# A nanobody against an EF-hand protein

The binder, a nanobody, covers a largely helical surface of an EF-hand domain-containing protein from Physalacriaceae, where hydrophobic side chains lie among acidic and polar ones. Nothing here was made or tested: structures and binding outcomes alike are computed.

Target: MPARLLDEEGDITPEFEAALRVMFAKYASPSSNTLSRAQIQQYFLDTNGVPSPDSEIDEIMEFMDIDEDTGNLTFGGFMQIYQLQTENDEAETWKDLEKHGYNRDLQQN

Starting binder: QVQLVESGGGSVQAGGSLRLSCAASGSLSNFGALAWFRQAPGKGREGVAVIFSSTLYSDAVKGRFTISQDNAKNTLYLQMNSLKPEDTAMYYCAARVRGRDSSGYSRLFSFDYWGQGTQVTVSS

The predicted pose of the binder on its target:
Amino acid sequence: MPARLLDEEGDITPEFEAALRVMFAKYASPSSNTLSRAQIQQYFLDTNGVPSPDSEIDEIMEFMDIDEDTGNLTFGGFMQIYQLQTENDEAETWKDLEKHGYNRDLQQN
Amino acid sequence: QVQLVESGGGSVQAGGSLRLSCAASGSLSNFGALAWFRQAPGKGREGVAVIFSSTLYSDAVKGRFTISQDNAKNTLYLQMNSLKPEDTAMYYCAARVRGRDSSGYSRLFSFDYWGQGTQVTVSS
Repeated sequence: MPARLLDEEGDITPEFEAALRVMFAKYASPSSNTLSRAQIQQYFLDTNGVPSPDSEIDEIMEFMDIDEDTGNLTFGGFMQIYQLQTENDEAETWKDLEKHGYNRDLQQN
Repeated sequence: QVQLVESGGGSVQAGGSLRLSCAASGSLSNFGALAWFRQAPGKGREGVAVIFSSTLYSDAVKGRFTISQDNAKNTLYLQMNSLKPEDTAMYYCAARVRGRDSSGYSRLFSFDYWGQGTQVTVSS
């Protein structure tokens, strides 16, 4: 059985959050612990094989949790993306995790 | 093919209210996301409110606008209160098919169907 990404309340599980933090940290600016627009695009390019449309990044920045000082995406905002994506299409989230080296038990191999 | 038709736009003085409707030709339950977008003259199209499993609002409209749906009537609504001149725009409804994987992009804000828009004009 694959590890659970969301609990019964629809919240990100501790194991999924831990994986997301590692994935986020690969791209985030160390000083701010946030993702700029360019870092988000690099994340999507590496994860999906193609960049996301600028309009998709615009809406992420509009709707998700943003650091007010930098205008960049917080880890909380990154988790919001994955909570919504996983509720909508969990298989797509598993593809992202596998691209970043996670198996179905949320362990890196 | 799903068709979306907006209505309820018009002219209103600042501080006023309007309710937009978006009638769908098919069942709203077929969609994984429903949204309102807007486009002001000379600006790009921007998101206003989205229904996923929860609702999201842009900072510009939080506390003033409410998105809702009536599945029995296959209609999406946008209640707009305390309107400002900055809210003047063409308003569009949009929908994404449930479970669709369309491009290998993040799919949160990639919508499959769009209405033709309804104009909202807020005078000071």

Numbering runs sequentially along each chain, without an antibody scheme. Each step mutates the baseline, the best design so far, and is compared with it.

## CDR1 and CDR3

G32Y adds an aromatic ring in CDR1, where the binder's Gly32 has no lasting target contact. The prediction makes it a loser for binding. The variant cannot be placed reliably, so contacts offer no explanation.

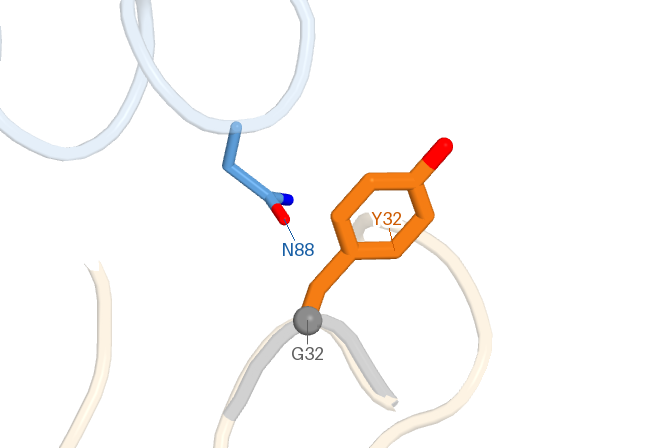
G32Y laid onto the earlier pose near target Asn88, with the old residue gray, the new orange and the target blue. Throughout, dashed lines are the polar contacts of just the one model drawn; a bond that most other predictions lack is treated as absent in the text.

S110G removes a CDR3 side chain that grazes target Glu56. The modelled variant is seemingly a weaker binder. Its placement is uncertain; glycine may loosen the loop.

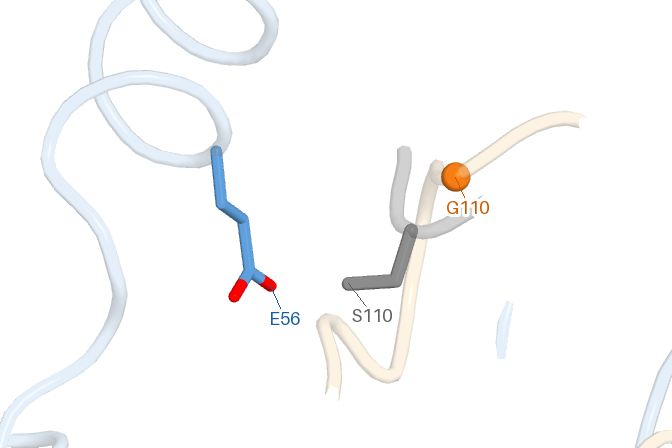
S110G beside target Glu56.

G104Y enlarges a CDR3 glycine that brushes target Asn48 and Val50. Introducing it lowers predicted affinity. No dependable pose emerges, perhaps because the loop needs a backbone shape that glycine adopts easily.

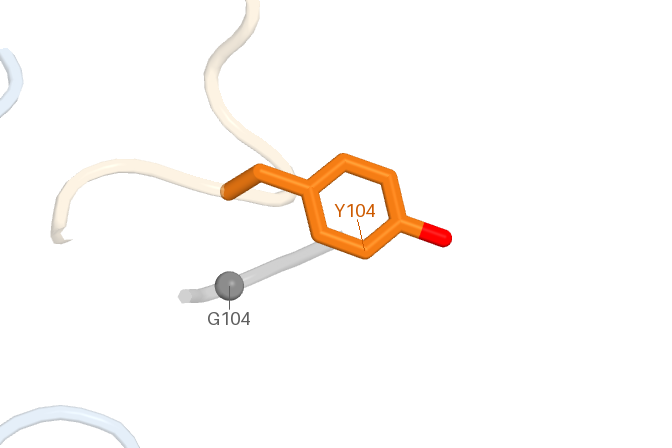
G104Y, with no target residue close enough to draw.

L108R replaces a CDR3 leucine that lies against target Ile81, Leu84 and Gln85 while its backbone hydrogen-bonds to Glu56. The predicted call is reduced binding, and the starting design remains the baseline. The pose is unresolved, but burying a charge on this largely nonpolar patch is probably costly.

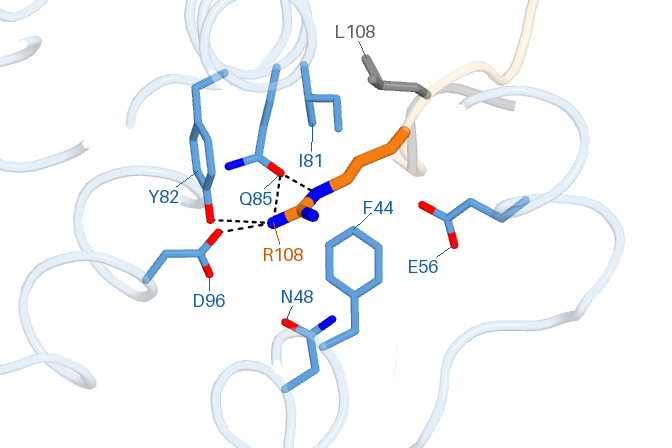
L108R among target Phe44, Glu56, Ile81 and Gln85.

## CDR2 and CDR3 along the target helices

S54R/Y105F changes a CDR2 serine that skims target Leu84 and a CDR3 tyrosine resting on target Val50 through Pro53. With both introduced, binding is expected to improve, and the pair enters the baseline.

The pose shifts. Arg54 lies along target Leu84 and Glu87, forming a salt bridge with the latter and a hydrogen bond to the Gly10 backbone. Phe105 settles among target Phe44, Ile60, Ile81 and Tyr82, its backbone bonding to Gln85. Charge pairing and easier burial of a ring without its hydroxyl could both contribute.

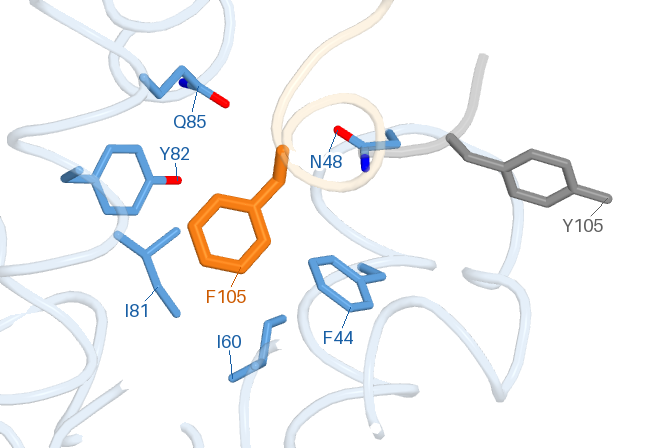
Y105F near target Phe44, Ile60, Ile81 and Tyr82, with the old binder laid onto the new pose.

S58T/R107E alters a CDR2 serine in light contact with target Glu62 and Phe63, and a CDR3 arginine that just reaches target Glu56. The pair is predicted to be neutral and is not kept. Thr58 sits more closely on both partners and Glu107 stays marginal, while binder Phe37 and Leu56 lose contact with target Glu59 and Leu84, respectively. Gains and losses may cancel.

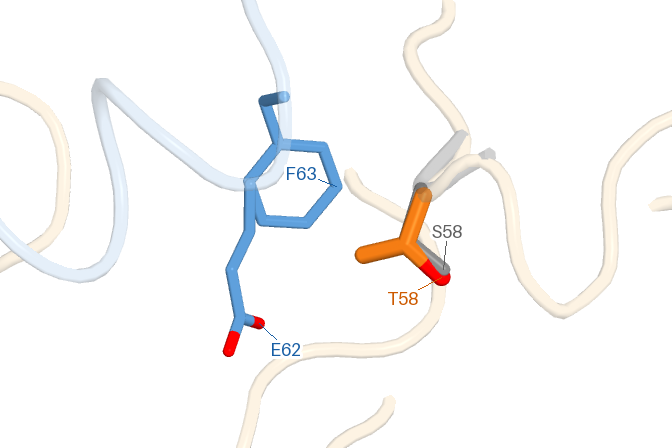
S58T beside target Glu62 and Phe63.

R96K/F105R/S106N recasts CDR3, where Arg96 grazes target Asn88, Phe105 occupies the hydrophobic cluster, and Ser106 rests on target Glu56. Modelled in complex, this variant appears stronger and becomes the baseline.

The pose moves again. Arg105 forms salt bridges with target Glu92 and Asp96 and hydrogen bonds with Asn48 and Gln85. Asn106 bonds to target Asp89 and, through its backbone, Glu92; Lys96 has no steady partner. Binder Arg100 now pairs with target Asp89 and Glu92, although it also nears the like-charged Lys95. A better match to this acidic patch is plausible, but no single mutation can take the credit.

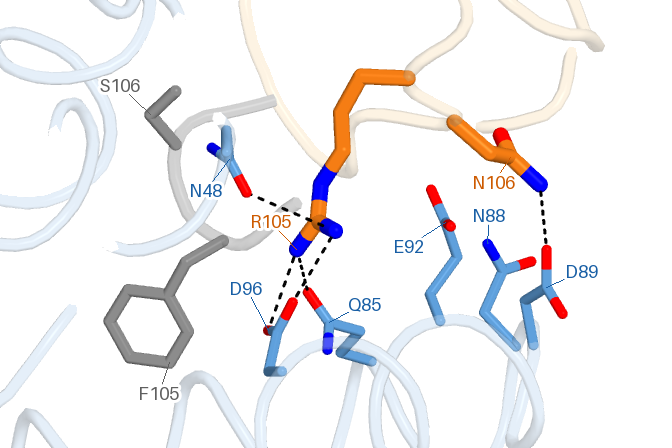
F105R/S106N near target Asp89, Glu92 and Asp96, with the old binder laid onto the new pose.

F52L/R105K/F111V shortens that arginine and replaces two binder rings: Phe52 in CDR2, on target Leu84, and Phe111 in CDR3, on target Glu59. Together they sharply lower predicted affinity. No reliable pose remains, so lysine's shorter reach and lost aromatic packing cannot be separated as causes.

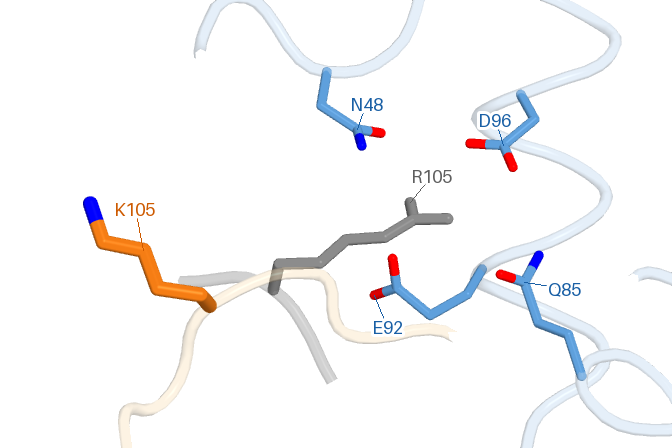
R105K with target Asn48, Gln85, Glu92 and Asp96.

## CDR3 around target Glu56 and Leu84

R107H replaces an arginine that now forms a salt bridge with target Glu56, hydrogen-bonds to Ser52 and leans on Pro53. The predicted call is enhanced binding, and the mutation is carried forward. His107 rests against target Glu56 and hydrogen-bonds to it. A compact ring may fit more easily, but the contacts alone do not explain the gain.

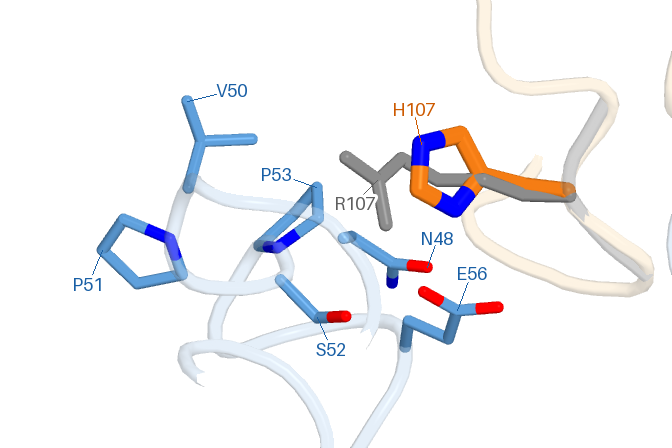
R107H beside target Ser52, Pro53 and Glu56.

L108R recurs on this baseline, where the leucine again covers target Ile81, Leu84 and Gln85. If it is introduced, binding is expected to weaken greatly, so leucine stays. The complex is again unresolved, consistent with a site that tolerates charge poorly.

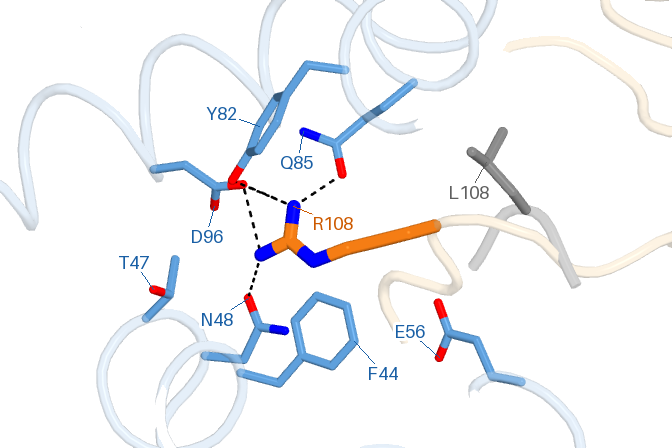
L108R among target Phe44, Glu56, Tyr82 and Gln85.

F52L/R105Y/F109I alters the ring on target Leu84, the arginine at the acidic patch, and CDR3's Phe109, which spans target Glu56, Glu59, Ile60, Phe63 and Met64. The prediction makes this a heavy loser. No trustworthy pose results; lost salt bridges and reduced packing are both possible reasons.

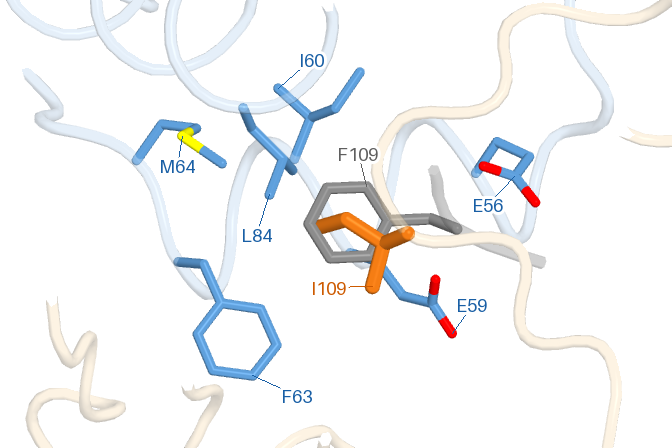
F109I facing target Ile60, Phe63, Met64 and Leu84.

## The hydrophobic patch and its polar rim

F52Y/S53D/L108W changes two binder residues touching target Leu84, along with CDR2's Ser53, which hydrogen-bonds to target Glu87. The modelled variant seems a far weaker binder.

In a shifted pose, Tyr52 and Asp53 bond to target Gln83, but Asp53 lies near the negative Glu87. Trp108 contacts target Phe44 and Ile60 instead of leucine's partners. Binder Arg54 trades target Glu87 for Asp11, and binder Arg100 loses its bridge to Asp89. Repulsion and excess bulk may outweigh the new bonds.

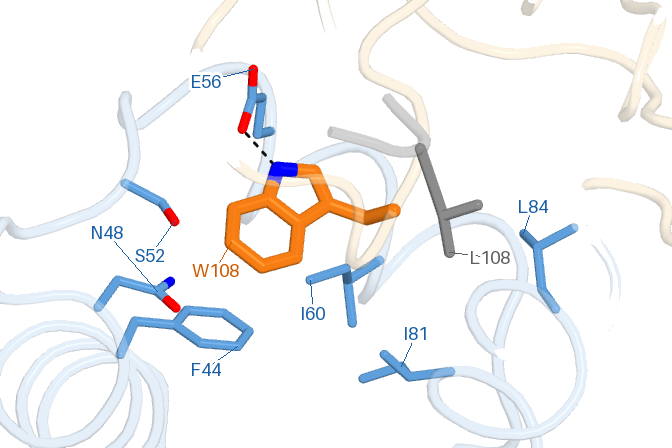
L108W among target Phe44, Ile60, Ile81 and Leu84.

F52H/R54D replaces the ring on target Leu84 and the arginine that engages target Glu87 and the Gly10 backbone. Introducing the pair greatly lowers computed affinity. His52 touches target Leu84 and Asn88, whereas Asp54 merely brushes Leu84. Charge reversal beside an acidic surface is a likely cause, though it is not isolated.

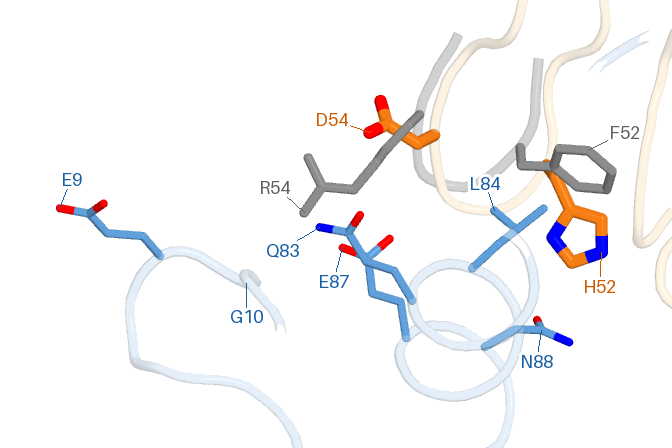
F52H/R54D near target Gly10, Leu84, Glu87 and Asn88.

S110N lengthens the CDR3 serine, which in this baseline hydrogen-bonds to target Ser55. The predicted call is much reduced binding. Asn110 finds no stable partner. Since glycine also loses here, serine's small hydroxyl side chain may suit both the loop and the facing surface.

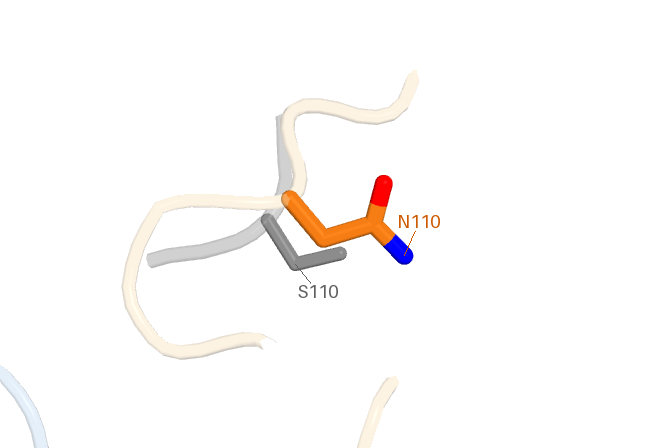
S110N, with the old binder laid onto the new pose and no target residue close enough to draw.

S58Y/L108T enlarges the serine skimming target Glu62 and Phe63 and shrinks the leucine on target Ile81, Leu84 and Gln85. Binding is expected to weaken severely, and the baseline stands. The variant has no dependable placement; threonine may cover the nonpolar patch poorly, or tyrosine may crowd its neighbors.

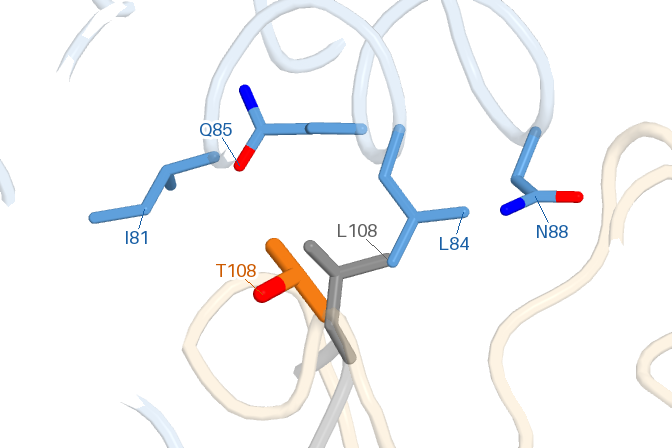
L108T beside target Ile81, Leu84, Gln85 and Asn88.

F52N exchanges the CDR2 ring on target Leu84 for a small amide. The prediction makes it a winner, and it is kept.

The pose shifts, and Asn52 hydrogen-bonds to target Gln83 and Glu87. Binder Ser53 adds a backbone bond to Glu87, and binder Leu56 reaches target Met64. Binder Arg54 gives up its bonds to target Gly10 and Glu87 for a salt bridge with Asp11, while binder Phe37 leaves target Glu59. The amide probably suits this polar rim better than the ring does.

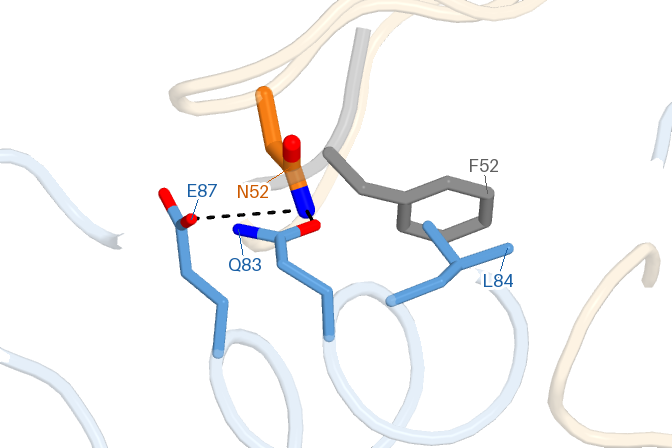
F52N with target Gln83, Leu84 and Glu87, the old binder laid onto the new pose.

## The whole interface

The best design carries F52N/S54R/R96K/Y105R/S106N/R107H and is predicted to bind far better than the start, with a confidently modelled interface.

Final binder: QVQLVESGGGSVQAGGSLRLSCAASGSLSNFGALAWFRQAPGKGREGVAVINSRTLYSDAVKGRFTISQDNAKNTLYLQMNSLKPEDTAMYYCAAKVRGRDSSGRNHLFSFDYWGQGTQVTVSS

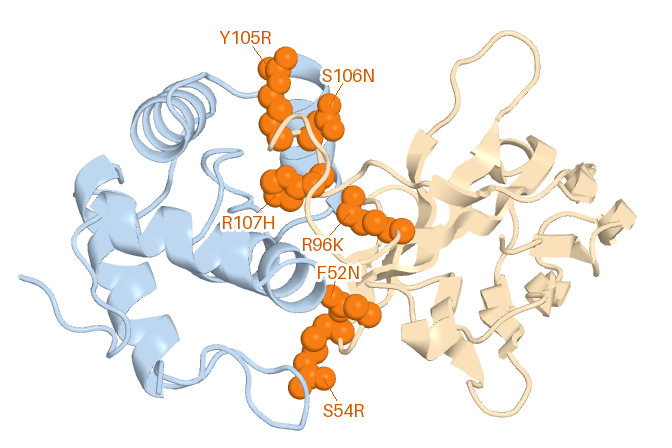
The final complex, target pale blue and binder pale orange, with side chains that differ from the start as orange spheres.

The predictions favor a hydrophobic center, with binder Leu108 and Phe109 covering target Ile60, Phe63, Met64, Ile81 and Leu84, supported by binder Val50 and Leu56. Every variant that replaces Leu108 or Phe109 loses, although only L108R is examined alone.

Around that center, they favor hydrogen bonding and well-placed positive charge: binder Asn52 and Ser53 at target Glu87, binder Arg54 at target Asp11, and binder Arg100 at target Glu92. Histidine is preferred to arginine at binder position 107, so more charge is not always better. Binder Arg105, Asn106 and His107 arrive in favorable steps but are not among the final pose's main contacts, leaving their roles there uncertain.

The predictions argue against charge at binder position 108, tyrosine at 32 or 104, and glycine or asparagine in place of Ser110. More tentatively, because the evidence comes from combined mutations, they disfavor acidic side chains at binder positions 53 and 54, which face the target's own carboxylates.